# Mutating a nanobody against ribosomal protein uL29

The target is large ribosomal subunit protein uL29 from Actinomycetota, possibly a single domain of it.

Target sequence: MNAKQLRDLDDKELAKQLAELRKEILGLTGELDDTAGLKRAKHDLARVLTIARERELVAGTSSGMTRARTDRHG

Starting nanobody, the binder, numbered sequentially along its chain: QVQLQESGGGLVQAGGSLRLSCAASGSTFSRIDVGWYRQAPGKEREFVAGIDNDGITAYADSVKGRFTISRDNAKNTVYLQMNSLKPEDTAVYYCAVGISVVDDDGWLIFLEPDYWGQGTQVTVSS

Predicted structure:
């Protein structure tokens, strides 16, 4: 699902997508052959989390999530 | 179904170093994301450092440049090398496993961990 499709979801549907992606990723951590599926699912989850933060549906450590800058070179 | 065991804590003088280890079992280690958290007395538990399944790292600002997280998939172990320790680093340190993602802006987002270790005490004397 692309960013435009995700942004069209209402808050309830977006939360459902977050939960479904979380379950998908947890299932994929046990599957040795589906590395591309894990990367796709994590990319989609990152997009969902960005939209949720923009809508103020998730915030800081009060939601149990943490956010930290990666160590970037370039 | 993941078991985590921290080790390497102890008492150290300010300016000193410690290396914490987090040994994991019961999962496909190369696919898990691991974070280190710490909790000082009277404070909420806070994120310290994380490493995702691809080896992407991120650090809390308070430890950046002093702490280094790494993983050894052959030993199913994540390490936290802590240098230039300060009294404010005194805490119980926990390793944890959960889902993390890196967003387009270069942030590692660590969801609420699914599994926690028992914790190891780090005490930094002045």
């Amino acid at each position: 699902m692309n960013a435009k499709q995700l942004r069209d979801l209402d808050d309830k549907e977006l939360a459902k997508q977050l939960a479904e992606l979380r379950k998908e990723i947890l299932g994929l951590t046990g599957e040795l052959d589906d590395t591309a599926g894990l990367k796709r699912a994590k990319h989609d989850l990152a997009r969902v989390l960005t939209i949720a933060r923009e809508r103020e549906l998730v915030a800081g450590t009060s939601s149990g999530m943490t956010r930290a800058r990666t160590d970037r070179h370039g | 179904q993941v078991q985590l065991q921290e080790s390497g804590g102890g008492l150290v003088q300010a300016g000193g170093s410690l290396r914490l280890s987090c040994a994991a079992s019961g999962s496909t280690f190369s696919r898990i994301d691991v974070g280190w958290y710490r909790q000082a007395p009277g404070k909420e538990r806070e994120f310290v450092a994380g490493i995702d399944n691809d080896g992407i790292t991120a650090y809390a600002d308070s430890v950046k440049g002093r702490f280094t997280i790494s993983r050894d998939n052959a030993k199913n172990t994540v390490y936290l090398q802590m240098n230039s320790l300060k009294p404010e680093d005194t805490a119980v340190y926990y390793c944890a496993v959960g889902i993390s993602v890196v967003d387009d802006d270069g942030w590692l987002i660590f969801l609420e961990p699914d599994y926690w270790g028992q914790g190891t005490q780090v005490t930094v004397s002045s």

Every structure and outcome here is a computer prediction that no experiment has checked.

Candidate 1. Leucine in place of Ile99 and valine in place of Ile109, both in the binder's CDR3 loop — predicted call: much worse than the starting design. Leu99 still lies against the target's Arg22, Ile25 and Leu26, and Val109 against its Leu49 and Arg67. Some contacts shift elsewhere, but they do not explain so large a drop. Both mutations are dropped.

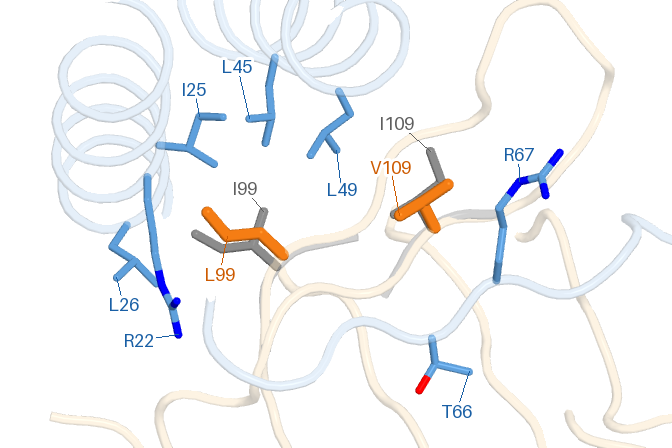
Leucine in place of Ile99 and valine in place of Ile109 near target Arg22, Ile25, Leu26, Leu49 and Arg67, with old side chains gray, new ones orange and target residues blue. The close-ups each come from a single predicted structure, whose polar contacts are dashed; the discussion ignores those that don't recur across predictions.

Candidate 2. Next come tyrosine in place of Asp33 in CDR1 and serine in place of Ala58 in CDR2. Predicted verdict: a loss. The binder's Asp33 forms a salt bridge with target Lys42, whereas uncharged Tyr33 finds no steady partner. Ala58 rests on target Ala68, which the more polar serine only grazes. The binder's Arg31 also loses its hold on target Leu28, Thr29 and Glu31. Either mutation could be responsible, and neither is kept.

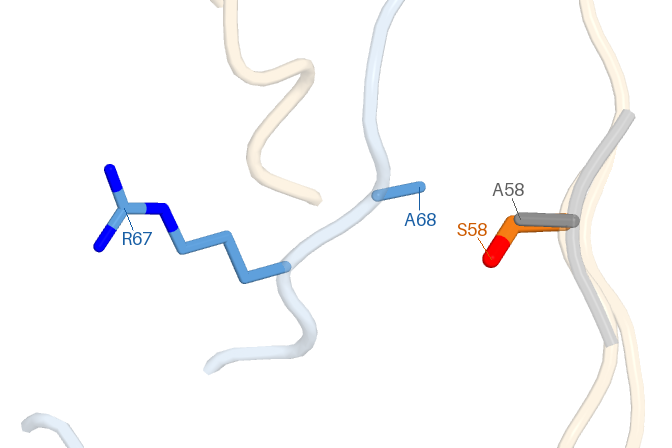
Serine in place of Ala58 beside target Arg67 and Ala68, with the old binder laid onto the new pose.

Candidate 3. As a result of phenylalanine in place of Val101 and threonine in place of Asp104, both in CDR3, predicted affinity is lost. Val101 sits against Lys42, Leu45 and Ala46 on a target helix. The larger ring meets Ala46 and Leu49 instead, which suggests that it cannot occupy valine's niche. Position 104 has no steady contact before or after, so its share is unclear. The starting design stands.

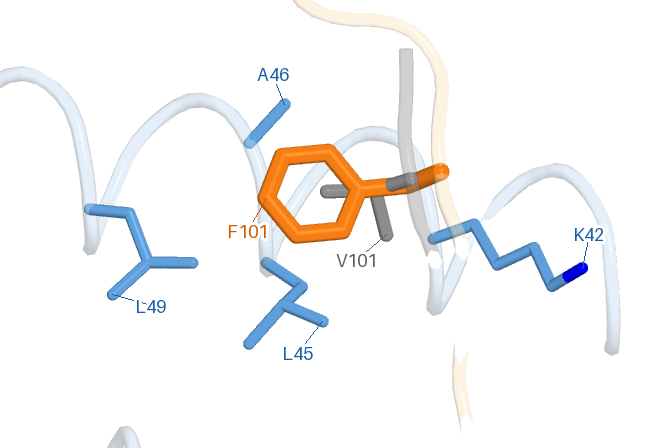
Phenylalanine in place of Val101 near target Lys42, Leu45, Ala46 and Leu49.

Candidate 4. The short version for leucine in place of Ile99, this time alone: likely worse binding. Leucine touches the same target residues, Arg22, Ile25 and Leu26, while the binder's Asp103 loses its salt bridge to target Arg53. The two side chains are isomers, so isoleucine's branching may simply fit this helix better. The drop is smaller than in candidate 1, hinting that Val109 adds a cost there. Ile99 stays.

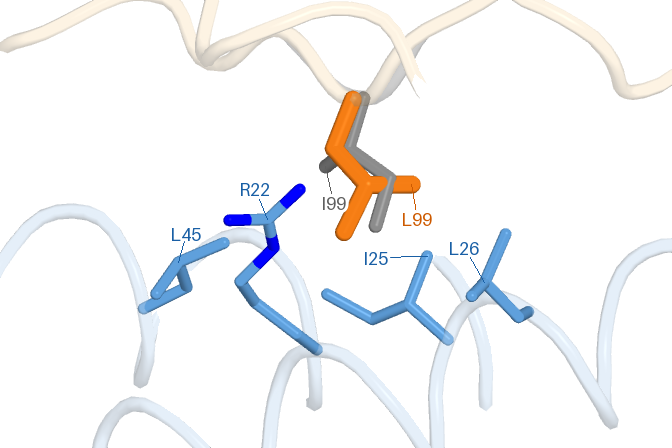
Leucine in place of Ile99 near target Arg22, Ile25, Leu26 and Leu45.

Candidate 5. With threonine in place of the binder's Asp33 and phenylalanine in place of Leu108 in CDR3, predicted binding falls. Threonine hardly reaches target Lys42 and has no charge to pair with it. Phe108 keeps the main-chain hydrogen bond to target Ala68 and adds contact with Thr70, but the binder's Ala58 comes away from Ala68. The lost salt bridge and the bulkier ring are both plausible causes, and the pair is discarded.

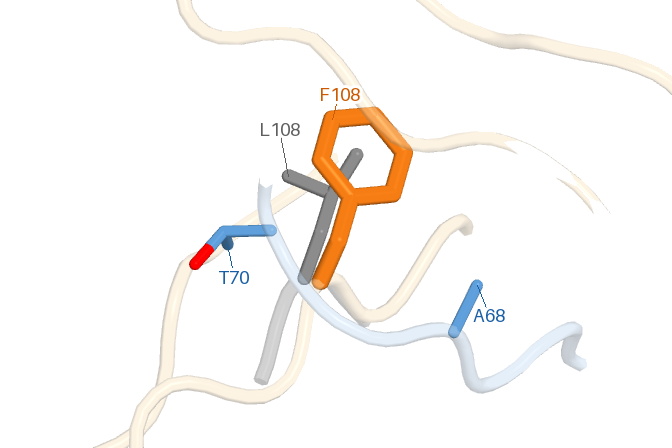
Phenylalanine in place of Leu108 near target Ala68 and Thr70.

Candidate 6. Serine in place of Gly106 and histidine in place of Leu111, both in CDR3 — predicted call: worse. Serine preserves glycine's main-chain bonds to target Thr70. Leu111 lies on the target's hydrophobic Leu49 and Met65. Histidine keeps Met65 but leaves Leu49 for Leu18 and Arg22, hydrogen bonding to the arginine. Those polar bonds may be a poor trade for leucine's fit, though the pairing prevents a firm conclusion. Neither is retained.

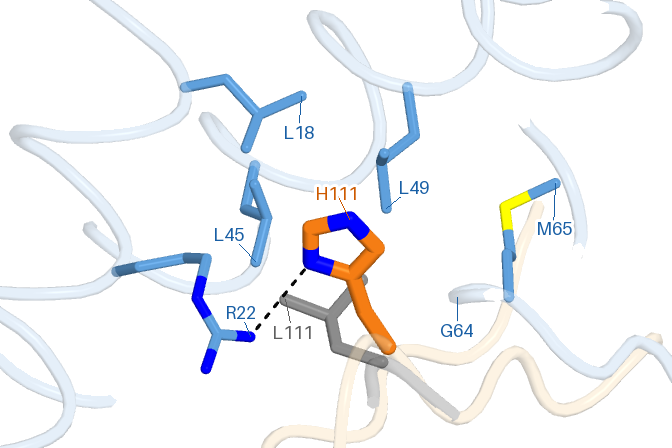
Histidine in place of Leu111 among target Leu18, Arg22, Leu49 and Met65.

Candidate 7. This one carries glycine in place of Thr28 in CDR1 and arginine in place of Ala58 in CDR2. Predicted verdict: a heavy loss. The complex cannot be modelled reliably, so only the old contacts offer clues. Glycine removes the side chain that touches target Leu32. Arginine puts a long, positive group where a methyl meets target Ala68, between the target's own Arg67 and Arg69. Crowding or repulsion is conceivable, and both mutations are abandoned.

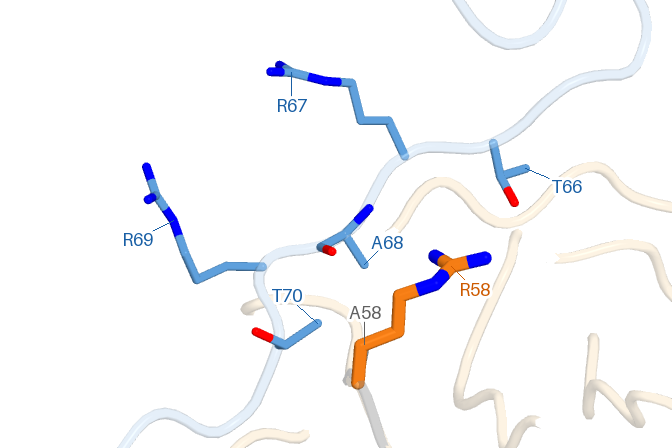
Arginine in place of Ala58 near target Arg67, Ala68 and Arg69, with the variant laid onto the earlier design's pose.

Candidate 8. As a result of tyrosine in place of Ile99 and methionine in place of Leu108, much predicted affinity is lost. Again the binder's placement is too uncertain to read new contacts. A site beside target Ile25 and Leu26 that disfavors even leucine may have no room for tyrosine, but Met108, on the stretch that pairs with target Ala68, could also contribute. The starting design remains the best design so far.

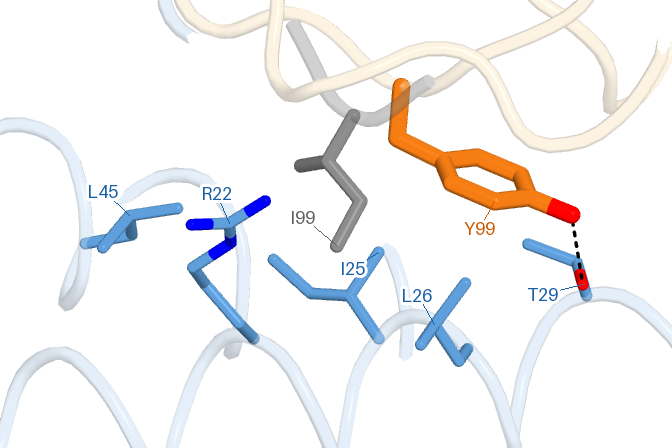
Tyrosine in place of Ile99 near target Arg22, Ile25 and Leu26.

Candidate 9. The short version for tyrosine in place of Thr57 in CDR2: likely no change. This position binds target Asp71 backbone to backbone, a bond that tyrosine makes as readily as threonine. The ring also leans on Asp71, with no evident benefit. Thr57 is kept.

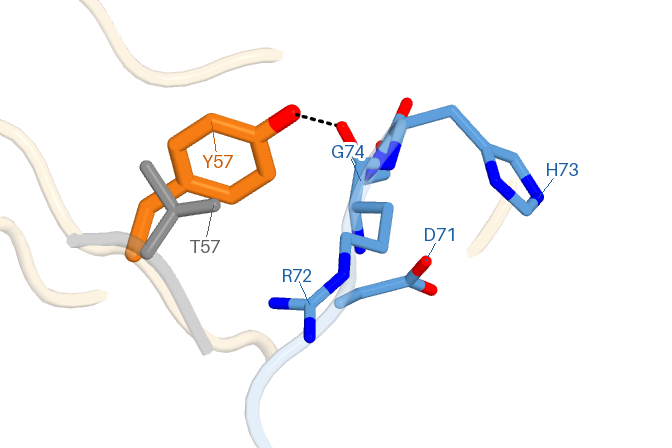
Tyrosine in place of Thr57 near target Asp71, Arg72 and His73.

Candidate 10. With tyrosine in place of Trp107 in CDR3, predicted binding rises. Tyrosine covers the same stretch of target strand, Arg67 through Arg69, and adds a hydrogen bond to Arg69. Nearby, the binder's Asp105 gains a salt bridge with target Arg67. A smaller aromatic ring with a polar tip seems to suit this arginine-lined surface. Tyr107 is carried forward in the new best design so far.

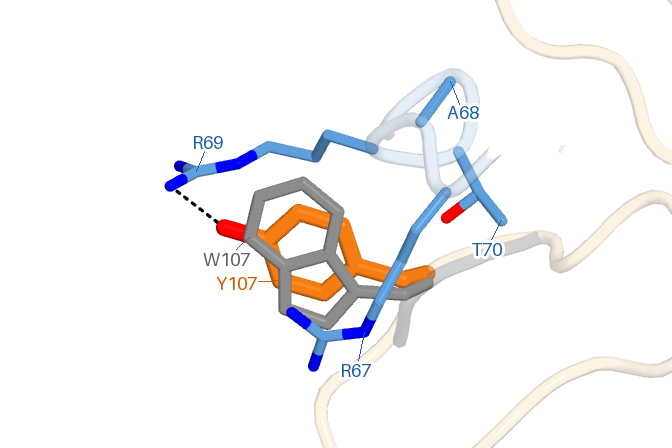
Tyrosine in place of Trp107 against target Arg67, Ala68 and Arg69.

Candidate 11. Serine in place of the binder's Thr57 — predicted call: no real difference from candidate 10. The backbone bond to target Asp71 survives, and no other contact changes. Since a smaller and a larger side chain are both tolerated, the main chain appears to do the work here. The threonine stays.

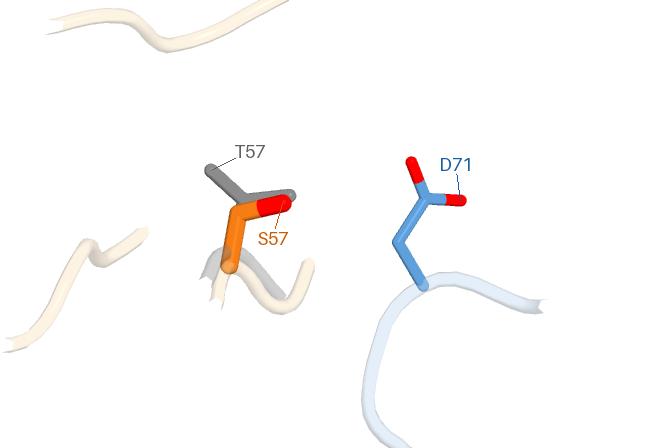
Serine in place of Thr57 beside target Asp71.

Candidate 12. Here CDR3 has alanine in place of Ser100 and aspartate in place of Gly106. Predicted verdict: a gain. Alanine keeps the main-chain bond to target Lys42, which needs no serine hydroxyl. Asp106 retains glycine's bonds to target Thr70, adds packing and hydrogen bonding there, and forms a salt bridge with Arg72. The gain comes even though the binder's Asp103 lets go of target Arg53 and Tyr107 loses its bond to Arg69. The new charge pair is an appealing explanation, but neither mutation is tested alone. Both join the best design so far.

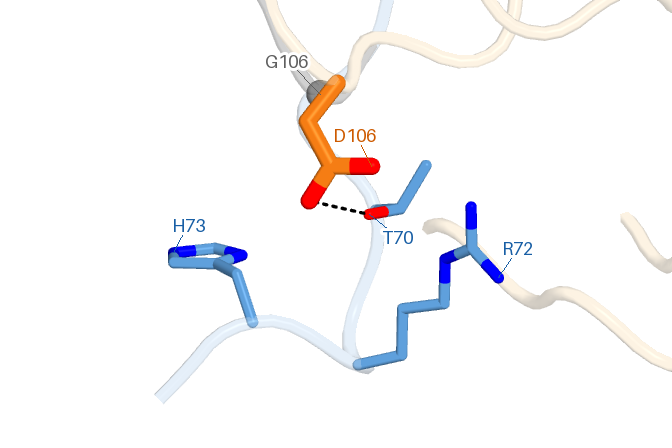
Aspartate in place of Gly106 near target Thr70, Arg72 and His73.

Candidate 13. As a result of tyrosine in place of the binder's Leu108, predicted affinity drops sharply. The backbone bond to target Ala68 persists, and the binder's Val102 even regains contact with target Thr70, so the contacts leave the loss unexplained. Leucine may help shape the loop in a way that a ring cannot, which would fit the losses of the candidates carrying phenylalanine or methionine here. Leu108 remains.

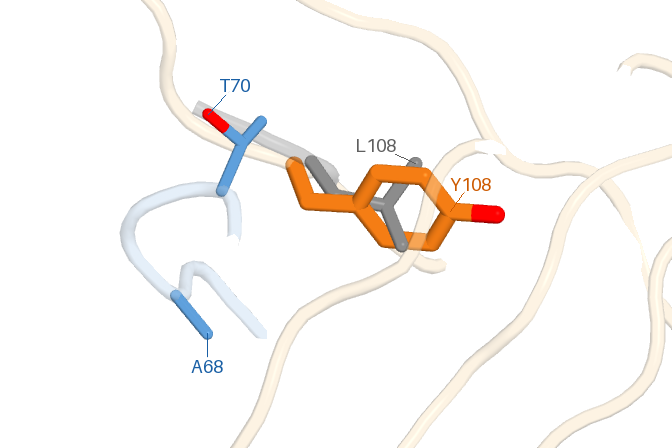
Tyrosine in place of Leu108 near target Ala68 and Thr70.

Candidate 14. The short version for tyrosine in place of Ile32 in CDR1 and proline in place of Glu112 in CDR3: likely better binding. Ile32 has no steady target contact, and tyrosine only brushes target Thr29. However, the binder's nearby Thr28 now hydrogen bonds to the Thr29 backbone and meets target Gly30 and Glu31. Proline extends glutamate's contact with target Gly64 to Met65, and its rigid ring may steady the loop. The credit cannot be divided, and both mutations enter the best design so far.

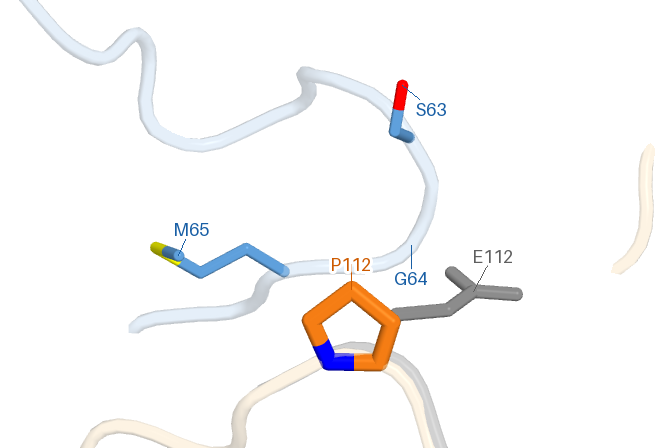
Proline in place of Glu112 near target Ser63, Gly64 and Met65.

Candidate 15. With tyrosine in place of Phe110 and isoleucine in place of Leu111, both in CDR3, predicted binding falls steeply. Tyr110 keeps the backbone bond to target Thr66, and Ile111 touches target Arg22 and Met65, as leucine now does. Farther away, the binder's Thr28 loses its newly gained contacts. The local contacts do not account for the drop, though an added hydroxyl or altered branching could disturb a close fit. Neither mutation is adopted.

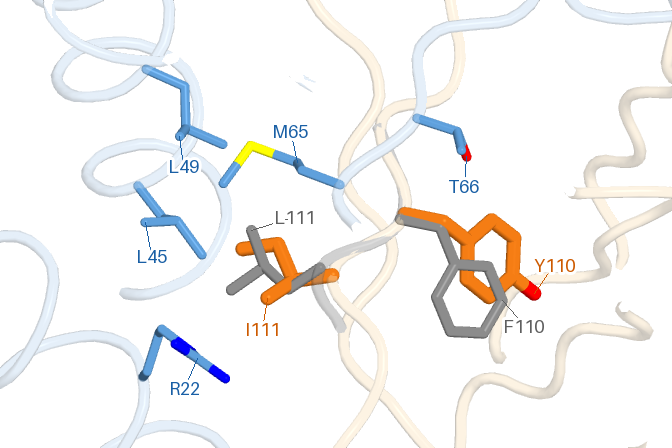
Isoleucine in place of Leu111 and tyrosine in place of Phe110 near target Arg22, Met65 and Thr66.

Candidate 16. Isoleucine in place of the binder's Thr57 and glutamate in place of its Leu111 — predicted call: worse. Ile57 keeps the backbone bond to target Asp71 and also rests against that residue. Glu111 forms a salt bridge with target Arg22 but gives up Met65. Given the earlier tolerance at position 57, glutamate is the likelier cause: a charge pair seems not to replace leucine's nonpolar fit. Candidate 14 remains the best design so far.

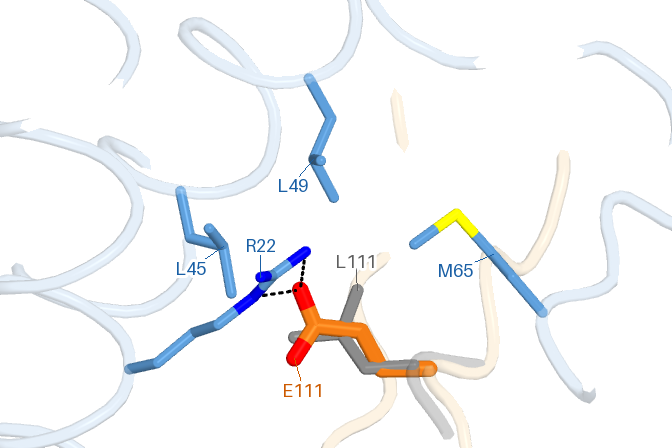
Glutamate in place of Leu111 near target Arg22, Leu49 and Met65.

Candidate 17. The sole mutation is histidine in place of Ile109 in CDR3. Predicted verdict: a large loss. Isoleucine now nestles among the target's Leu49, Met65 and Arg67. Histidine keeps Leu49 and Arg67 and hydrogen bonds to the latter, but loses Met65. Together with the valine in candidate 1, this suggests that the site needs a nonpolar side chain of isoleucine's size and shape. Ile109 is retained.

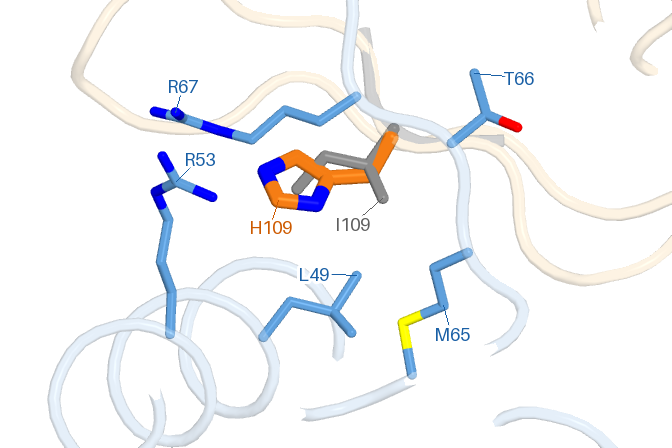
Histidine in place of Ile109 among target Leu49, Met65 and Arg67.

Candidate 18. As a result of lysine in place of the binder's Thr57 and proline in place of its Phe110, predicted affinity is lost. Lysine keeps the backbone bond to target Asp71 without forming a salt bridge. Pro110 touches target Thr66 but loses the backbone bond to it, plausibly because proline has no amide hydrogen to donate. That broken pairing is the likelier cause, although it is not isolated. Both mutations are dropped.

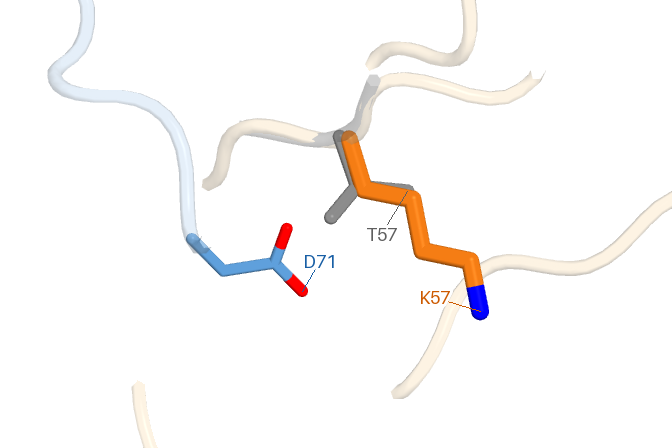
Lysine in place of Thr57 beside target Asp71.

The best design overall is candidate 14, predicted to bind far better than the start, with a confidently modelled interface. It carries tyrosine in place of Ile32, alanine in place of Ser100, aspartate in place of Gly106, tyrosine in place of Trp107 and proline in place of Glu112.

Final sequence: QVQLQESGGGLVQAGGSLRLSCAASGSTFSRYDVGWYRQAPGKEREFVAGIDNDGITAYADSVKGRFTISRDNAKNTVYLQMNSLKPEDTAVYYCAVGIAVVDDDDYLIFLPPDYWGQGTQVTVSS

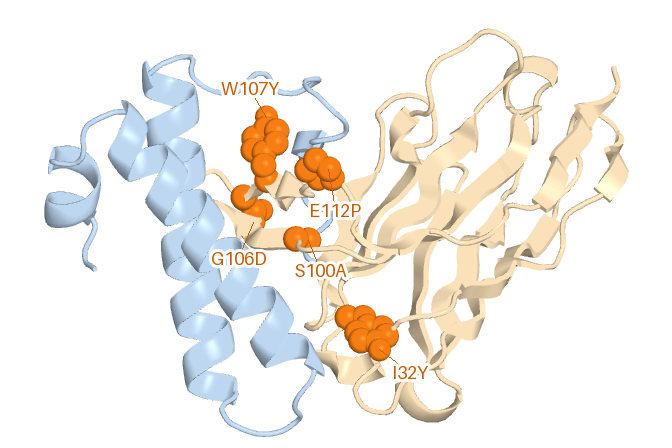
The whole final complex, with the target pale blue, the binder pale orange and the side chains that differ from the start as orange spheres.

Against this target, the predictions favor a CDR3 that pairs backbone to backbone with the strand region from Thr66 to Thr70, through binder positions 106, 108 and 110. Along that stretch they favor tyrosine at 107, leucine at 108 and phenylalanine at 110, followed by proline at 112, which is tested only alongside Tyr32. Binder position 57 also holds on through its backbone and appears tolerant of side-chain changes.

They favor closely fitting aliphatic side chains on the target's nonpolar patches: Ile99 at target Ile25 and Leu26, Val101 at Leu45 and Ala46, Ile109 at Leu49 and Met65, Leu111 at Met65, and a small Ala58 at Ala68. They also favor acids facing the target's positive charges. In the final model, the binder's Asp33 meets target Lys42, Asp114 meets Arg22, and the aspartates from 103 to 106 reach Arg47, Arg53, Arg67 and Arg72. In CDR1, Thr28 and Arg31 grip the target around Thr29 to Leu32.

The predictions argue against rings at binder positions 99, 101 and 108, polar groups at 109 and 111, proline at 110, and removing the charge at 33, although several of these warnings rest on paired mutations. Even isoleucine to leucine carries a predicted cost at 99, and a new hydrogen bond or salt bridge does not appear to compensate for a poorer hydrophobic fit.